# Reading the interface between a minibinder and a GNAT acetyltransferase

The target is a GNAT family acetyltransferase from Gammaproteobacteria, or possibly one domain of it. Its binding site spans strands, helices and loops, mixing hydrophobic side chains with acidic groups and exposed backbone. All structures and binding outcomes here are computed predictions; none comes from an assay.

Target sequence: MITSVDIIPATKDDASMLADIRVEAMRPSLEALNRFDPARARQRFLSGFAEQDTFVICCQNEVIGFYVLRDYVDHLYLDHLYIKNKFQGKGFGRKVIEHIQNIALNAEKAIKLIALRKSPANDFYISAGFIFERTEGVDNYYIWQMSKA

Starting binder, 67 residues: MLIKYLRLRRAVRALARRLGPGAAPLEREFIRLHYALHEASRTKTPGAEREFERIARELERAIREAQ

Predicted starting complex, target first:
């Protein structure tokens, strides 16, 4: 079955809802690291919120997740990619990461990201072709590069 | 629409780093483009898509003139 998603750029009205999605998506990983502080996590997201970098992922008019893709001079940075729990395991994450990889190909830039060491996201990004670079504290650093421009 | 939006975002941000406050008109036009993309993506109507493309062409021209 082909999974169909719509990518809709966020507006400022979305910020609170997206912060809640992020806090709940991060809860298990942060609790496992004894670092879960929902108020701090919410405020950190809101302080970095830029509607122009933020894209809501929808299926059949329902918000299923979002991503934040920042465009730096020499790379794209995937700051957040979250699919709500009830929509996981249905191919949505793969379709979204492939969409983001197509953006990177058109920009002729690598994608960098960080995943928490205990997050299931590590296996997801490795399966999508991201290469592990290093660990610093609780953070694993990954890069995806196109082979040739 | 999204790829063009992202290319224009990159171009405006590069000019803003170089021009500082002189890029304010470009940044205002880019905000218009952002909301036009939101509307076109949300509604998927030909009218909203044409409006996005119109604003994109105006911004492309302004970017070329500022370079």
């Amino acid at each position: 079955m082909i999974t169909s998603v719509d990518i809709i750029p966020a507006t400022k009205d979305d910020a609170s809802m997206l912060a809640d999605i992020r806090v709940e998506a991060m809860r298990p990983s942060l609790e496992a690291l004894n670092r879960f502080d929902p108020a701090r996590a919410r405020q950190r997201f809101l302080s970095g919120f830029a509607e122009q970098d933020t894209f809501v992922i929808c299926c059949q008019n329902e918000v299923i997740g979002f991503y934040v893709l920042r465009d730096y001079v020499d790379h794209l940075y995937l700051d957040h990619l979250y699919i709500k729990n009830k929509f996981q395991g249905k191919g949505f994450g793969r379709k979204v990461i492939e969409h983001i990889q197509n953006i990177a190909l058109n920009a002729e830039k690598a994608i960098k990201l960080i995943a928490l060491r205990k997050s299931p996201a590590n296996d997801f990004y490795i399966s999508a072709g991201f290469i592990f670079e290093r660990t610093e504290g609780v953070d694993n650093y990954y890069i995806w590069q196109m082979s040739k421009a | 629409m999204l790829i063009k939006y992202l290319r224009l975002r990159r171009a405006v941000r590069a000019l803003a780093r170089r021009l500082g406050p002189g890029a304010a008109p470009l940044e205002r036009e880019f905000i218009r483009l952002h909301y036009a993309l939101h509307e076109a993506s949300r509604t998927k109507t030909p009218g909203a898509e044409r409006e996005f493309e119109r604003i994109a062409r105006e911004l492309e021209r302004a970017i070329r003139e500022a370079q």

The binder's helix 1 lies against target F55 and I103 and extends arginines toward target D53 and D71. Helix 2 covers target I8 to T11, E51 and Q52, and the loop after it reaches target D6.

Every mutation is in the binder. Each variant is made from, and compared with, the current lead: the best design so far, initially the starting binder.

## Arginines and their neighbours

Would you expect I3L with R13T, both in helix 1, to loosen the binder's hold on the target?

Prediction: Yes, the modelled hold loosens, and the starting design stays. Binder I3 rests against target I103 and N106, while R13 forms a salt bridge with target D53. Leucine keeps the hydrophobic character in a different shape, and threonine removes the charge. Either could matter, but the variant cannot be placed reliably on the target.

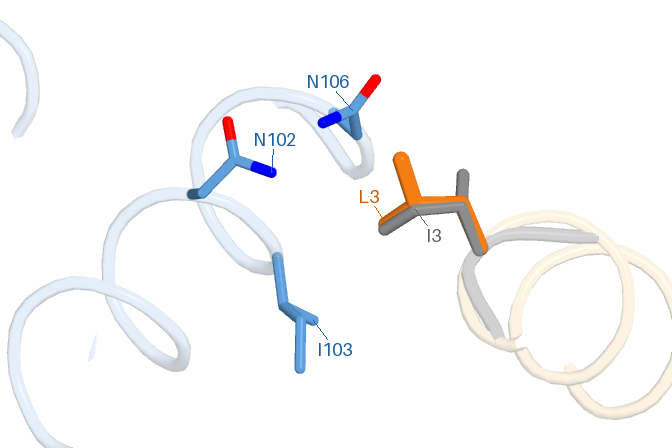
I3L, overlaid on the earlier design's pose, with the old side chain gray, the new one orange, and target N102, I103 and N106 blue. In every panel, a dashed line is a polar contact in that particular model; the discussion ignores those that don't recur across predictions.

Should R42F, in helix 2, be considered a downgrade from the current lead?

Prediction: Yes, a large downgrade in predicted binding. Binder R42 only grazes target I8, yet phenylalanine here leaves no dependable binding arrangement. So slight a contact does not explain the loss.

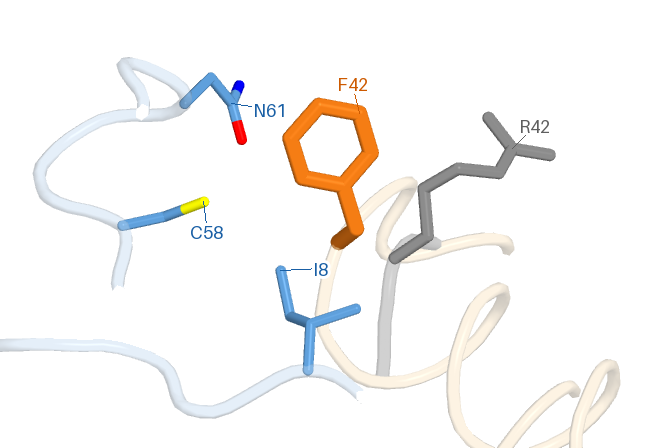
R42F near target I8, C58 and N61.

Would the helix 1 variant with R10K and R13L be preferred for engaging the target?

Prediction: No, the current lead is expected to bind far better. Binder R10 pairs with target D71 and leans on target A107 and K109, despite the latter's like charge. Lysine is positive but shorter, with fewer ways to hydrogen-bond, and leucine at 13 cannot form the bridge to target D53. Poorer charge pairing is a plausible cause, though the variant's position is uncertain.

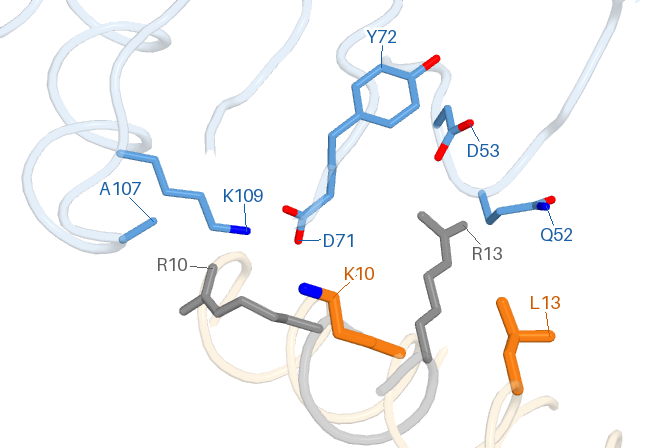
R10K and R13L with target D53, D71, A107 and K109.

## Helix 2 and the surrounding polar contacts

Would you expect L37A, in helix 2, to destabilise the complex?

Prediction: No, the complex is likely stabilised, and L37A is carried forward. Binder L37 sits against target P9, which the smaller alanine scarcely reaches. Meanwhile binder L2 gains contact with target I7. Less bulk may let this particular design settle differently.

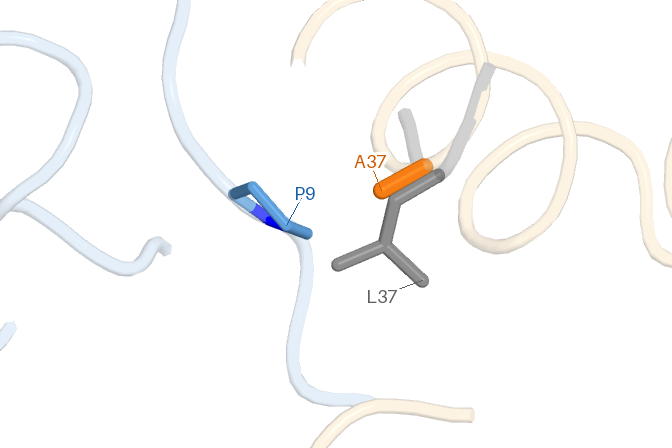
L37A beside target P9.

Would R9H in helix 1, together with H34F in helix 2, loosen the binder's hold?

Prediction: Yes, the computed hold is much looser, with no convincing placement. In the current lead, R9 hydrogen-bonds to the backbone of target Q52 and forms salt bridges with target D53 and D71. Binder H34 hydrogen-bonds to the backbone of target A10 while resting on target E51 and Q52. Histidine at 9 is shorter and mostly neutral, and phenylalanine's ring cannot make that hydrogen bond, so both anchors may suffer.

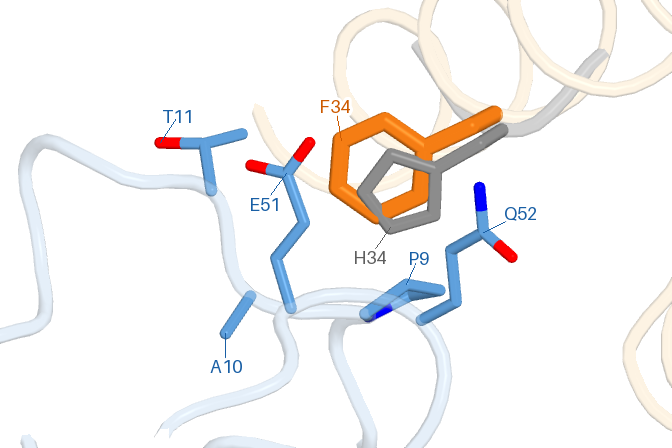
H34F, overlaid on the earlier design's pose, among target A10, E51 and Q52.

Is the variant combining R10H and H34R a downgrade?

Prediction: Yes, a steep one is predicted, and its contacts cannot be assigned with confidence. Histidine at 10 probably gives up the salt bridge to target D71. Arginine at 34 can donate hydrogen bonds, but may be too long for histidine's place beside target A10.

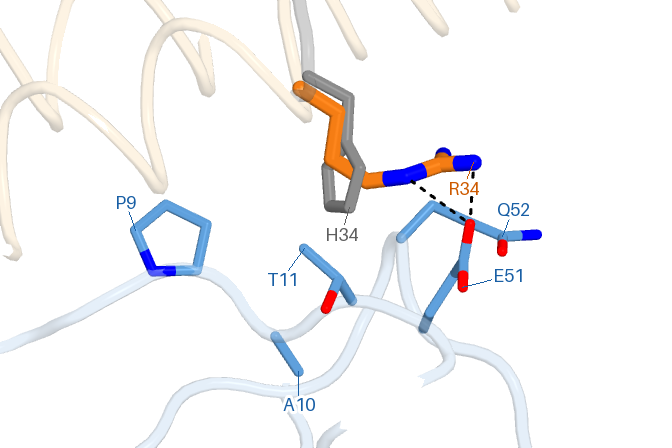
H34R with target A10, E51 and Q52.

Would F30G with H38Y, both in helix 2, be preferred over the current lead?

Prediction: No, the current lead is modelled to bind far better. Binder F30 covers target Q52, and H38 hydrogen-bonds to the backbone of target P9 while touching target T11. Glycine removes a side chain and tends to weaken helices; tyrosine moves the hydrogen-bonding group outward. Either could explain why no clear binding mode emerges.

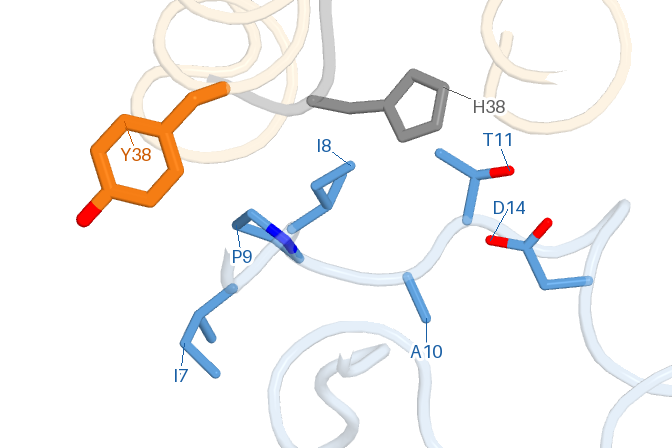
H38Y near target P9, T11 and D14.

Would you expect K44I, in the loop after helix 2, to destabilise the complex?

Prediction: Yes, the complex is likely much less stable. Binder K44 lies against target D6 and forms a salt bridge with it. Isoleucine offers that acid no partner, which may be why the variant has no reliable fit.

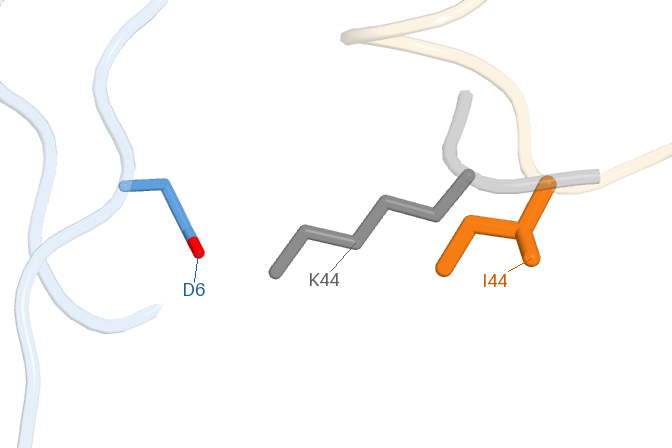
K44I beside target D6.

Does Y35F, in helix 2, loosen the binder's hold?

Prediction: Yes, the predicted hold loosens greatly, leaving the binding geometry uncertain. Binder Y35 rests on target T11 and hydrogen-bonds to target E51. Phenylalanine lacks only the hydroxyl, which suggests that this hydrogen bond matters and the ring alone is insufficient.

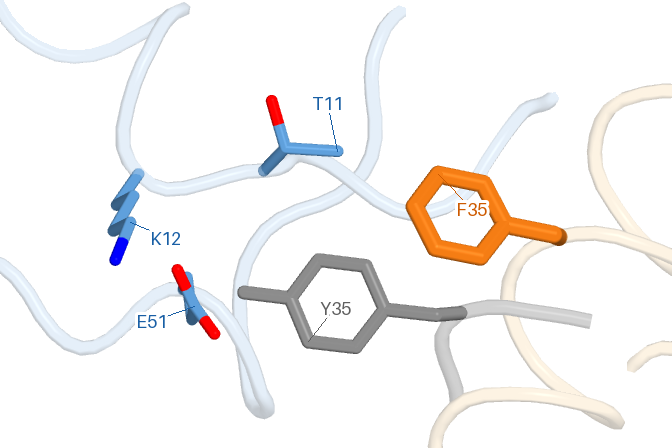
Y35F with target T11, K12 and E51.

Should F30Q count as a downgrade?

Prediction: Yes, a severe downgrade in computed binding. Glutamine could in principle hydrogen-bond to target Q52, but no trustworthy arrangement appears. Both this and the earlier glycine variant are consistent with a need for the broad, flat surface of binder F30.

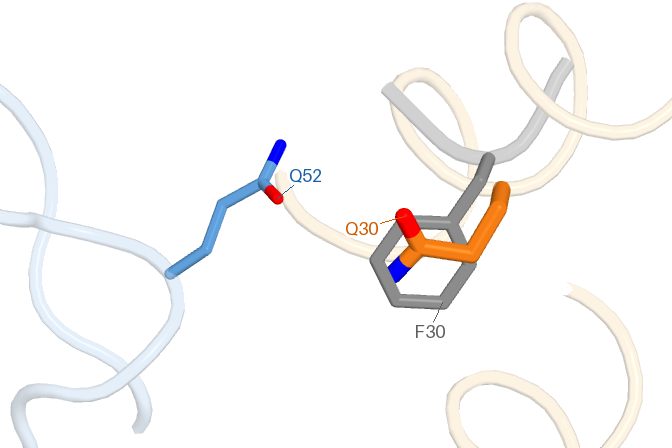
F30Q beside target Q52.

Would A24E with E29L, early in helix 2, be preferred for engaging the target?

Prediction: Yes, this variant is expected to bind better, and both mutations join the current lead. Neither position makes a lasting target contact before or after, so contacts do not explain the gain. An effect on the binder's own fold is possible.

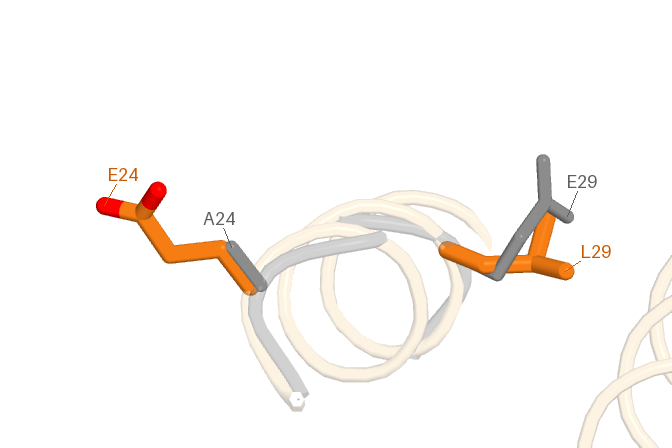
A24E and E29L, with no target residue close enough to draw.

Would you expect I31S with H38R, both in helix 2, to destabilise the complex?

Prediction: No, the complex is likely stabilised, and both are kept. Binder position 31 only brushes target Q52 either way. R38 preserves histidine's hydrogen bond to the backbone of target P9 and its contact with target T11, then adds packing against P9 and a salt bridge to target D14. Elsewhere, binder R9 gains a hydrogen bond to the backbone of target L69, while K44 loses its packing against target D6 but retains the salt bridge. Arginine's reach and charge offer an attractive explanation, although neither mutation is tested alone.

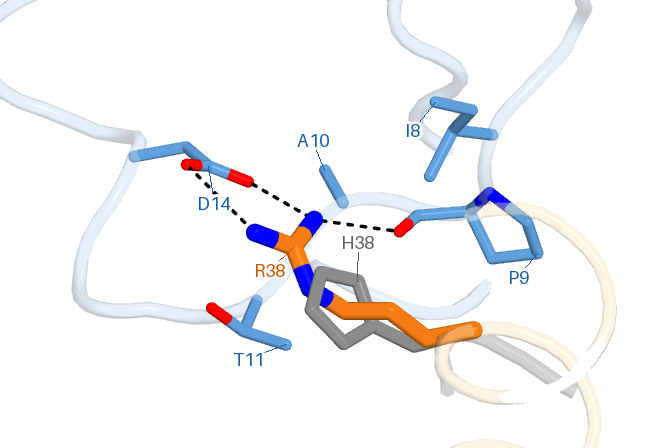
H38R with target P9, T11 and D14.

## The start of helix 1 and the hydrophobic patch

Would you expect L2E to loosen the binder's hold?

Prediction: Yes, the modelled hold loosens. Binder L2 nestles against target I7 and F55. Glutamate keeps the F55 contact, touches target I103 and hydrogen-bonds to target Y67 and H99, but leaves I7, and binder I3 loses contact with I103. The new bonds may not repay the cost of putting a charge among hydrophobic groups.

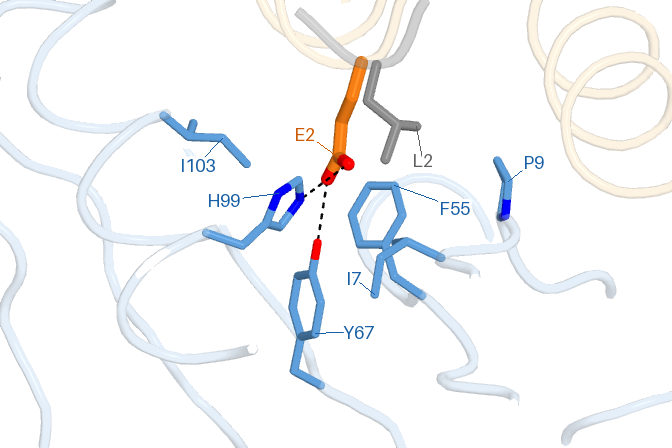
L2E among target I7, F55, Y67, H99 and I103.

Is L2Q with Y5F a downgrade from the current lead?

Prediction: Yes, predicted binding is far poorer. Binder Q2 hydrogen-bonds to target Y67 and H99 but gives up leucine's packing. F5 stays against target F55, without tyrosine's hydrogen bond to the backbone of target Q52. Binder R9 and Y35 also lose their hydrogen bonds to target L69 and E51 respectively, and R10 leaves target A107, suggesting a shift across the interface.

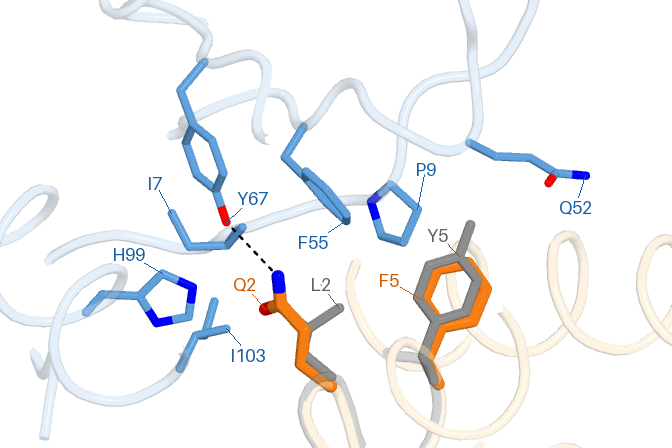
L2Q and Y5F with target I7, Q52, F55, Y67 and H99.

Would L2F be preferred over the current lead?

Prediction: No, the current lead is expected to bind better. Phenylalanine retains target I7 and F55 and also reaches target H99 and I103. However, binder Y5 and R9 lose their hydrogen bonds to the backbone of target Q52 and L69 respectively. The larger ring may gain local packing by nudging helix 1 out of position.

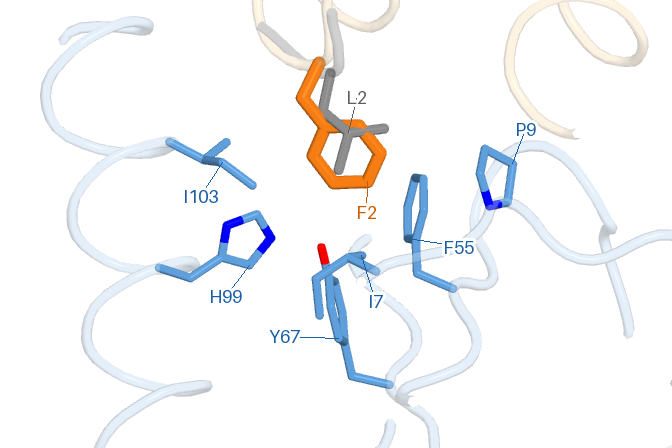
L2F among target I7, F55, H99 and I103.

## Around target P9 and Q52

Would A37L, which restores the original leucine, destabilise the complex?

Prediction: No, stability likely stays about the same, and the current lead keeps A37. Leucine regains its packing against target P9, while binder L2 leaves target I7 and R9 loses its bond to target L69. These changes may cancel out. Alanine's earlier advantage thus appears to depend on the surrounding sequence.

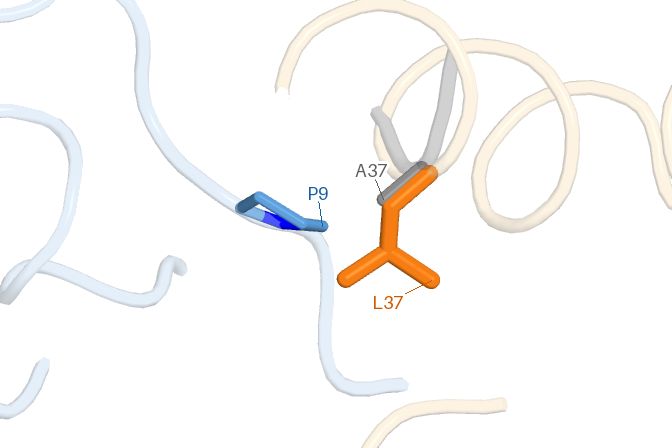
A37L beside target P9.

Would H34M loosen the binder's hold?

Prediction: Yes, the computed hold weakens sharply, and no well-defined complex forms. Methionine could pack, but cannot replace histidine's hydrogen bond to the backbone of target A10. This single mutation, in agreement with the paired phenylalanine and arginine variants, suggests that binder position 34 suits a compact polar ring.

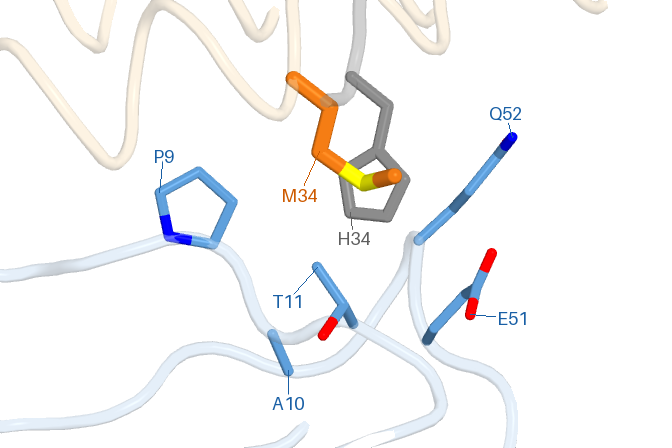
H34M with target A10, E51 and Q52.

Should R9N with R38Y be considered a downgrade?

Prediction: Yes, a major one in modelled binding. Binder N9 touches target Q52 and hydrogen-bonds to target D53, but lacks arginine's salt bridge and backbone bonds. Y38 lies on target I8 and T11, giving up the hydrogen bond to target P9 and the bridge to target D14. Binder H34 also loses contact with target Q52. Neutral side chains seem poor substitutes beside these acids, though the two effects cannot be separated.

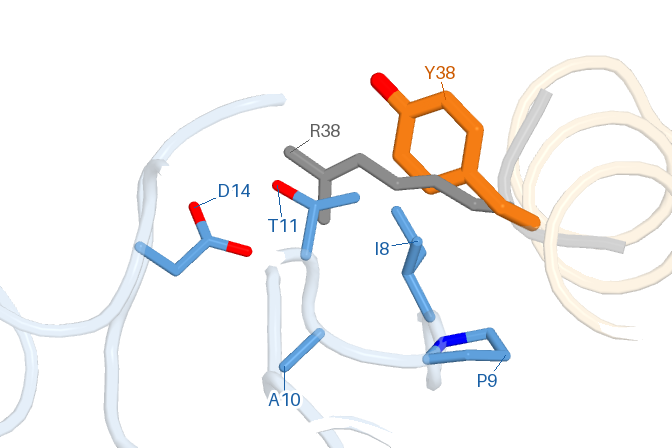
R38Y with target I8, P9, T11 and D14.

Would R9Y with R17L, both in helix 1, be preferred for engaging the target?

Prediction: No, the current lead is predicted to bind far better. Like asparagine, Y9 touches target Q52 and hydrogen-bonds to target D53 in place of arginine's network. L17 loses a glancing contact with target V73. Binder R13 trades its bridge to target D53 for a bond to the backbone of target D71, L2 leaves target F55, and Y5 loses its bond to target Q52. Renewed packing of binder K44 against target D6 apparently cannot compensate.

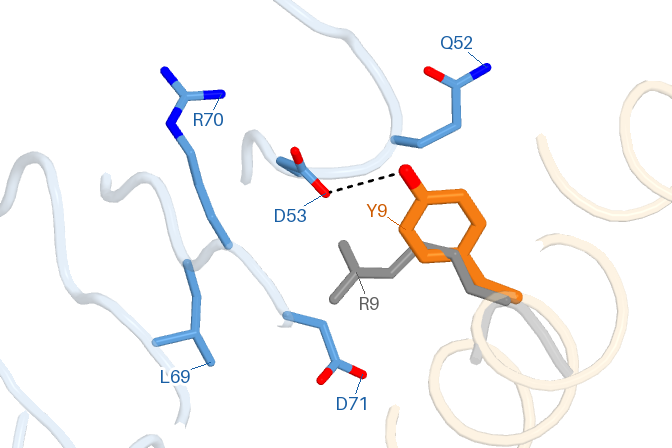
R9Y among target Q52, D53, L69 and D71.

## The interface as a whole

The best design carries A24E, E29L, I31S, L37A and H38R. It is predicted to bind far better than the starting binder, and its interface is modelled with confidence.

Final sequence: MLIKYLRLRRAVRALARRLGPGAEPLERLFSRLHYAAREASRTKTPGAEREFERIARELERAIREAQ

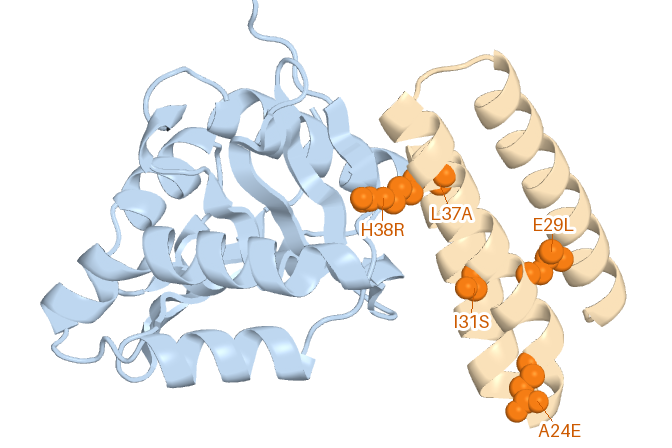
The final complex, with the target pale blue, the binder pale orange, and side chains that differ from the start as orange spheres.

On binder helix 1, the predictions favor moderately sized hydrophobic residues, L2, I3 and L6, against the patch formed by target I7, F55 and I103. Binder Y5 combines packing with a backbone hydrogen bond. Arginines at 9, 10 and 13 meet target D53 and D71, although changes at 3, 5, 9, 10 and 13 are tested only in pairs.

On helix 2, they favor F30 against target Q52, H34 bonding to the backbone of target A10, and Y35 bonding to target E51. Binder R38, introduced alongside S31, links target P9 and D14, and loop residue K44 supplies a positive partner for target D6. Position 37 accepts alanine or leucine in the final design, while R42 is favored over phenylalanine for reasons the contacts leave open.

The predictions argue against polar or bulkier residues at binder position 2, against removing positive charges that face the target's acids, and against trading well-placed hydrogen bonds for extra hydrophobic contact.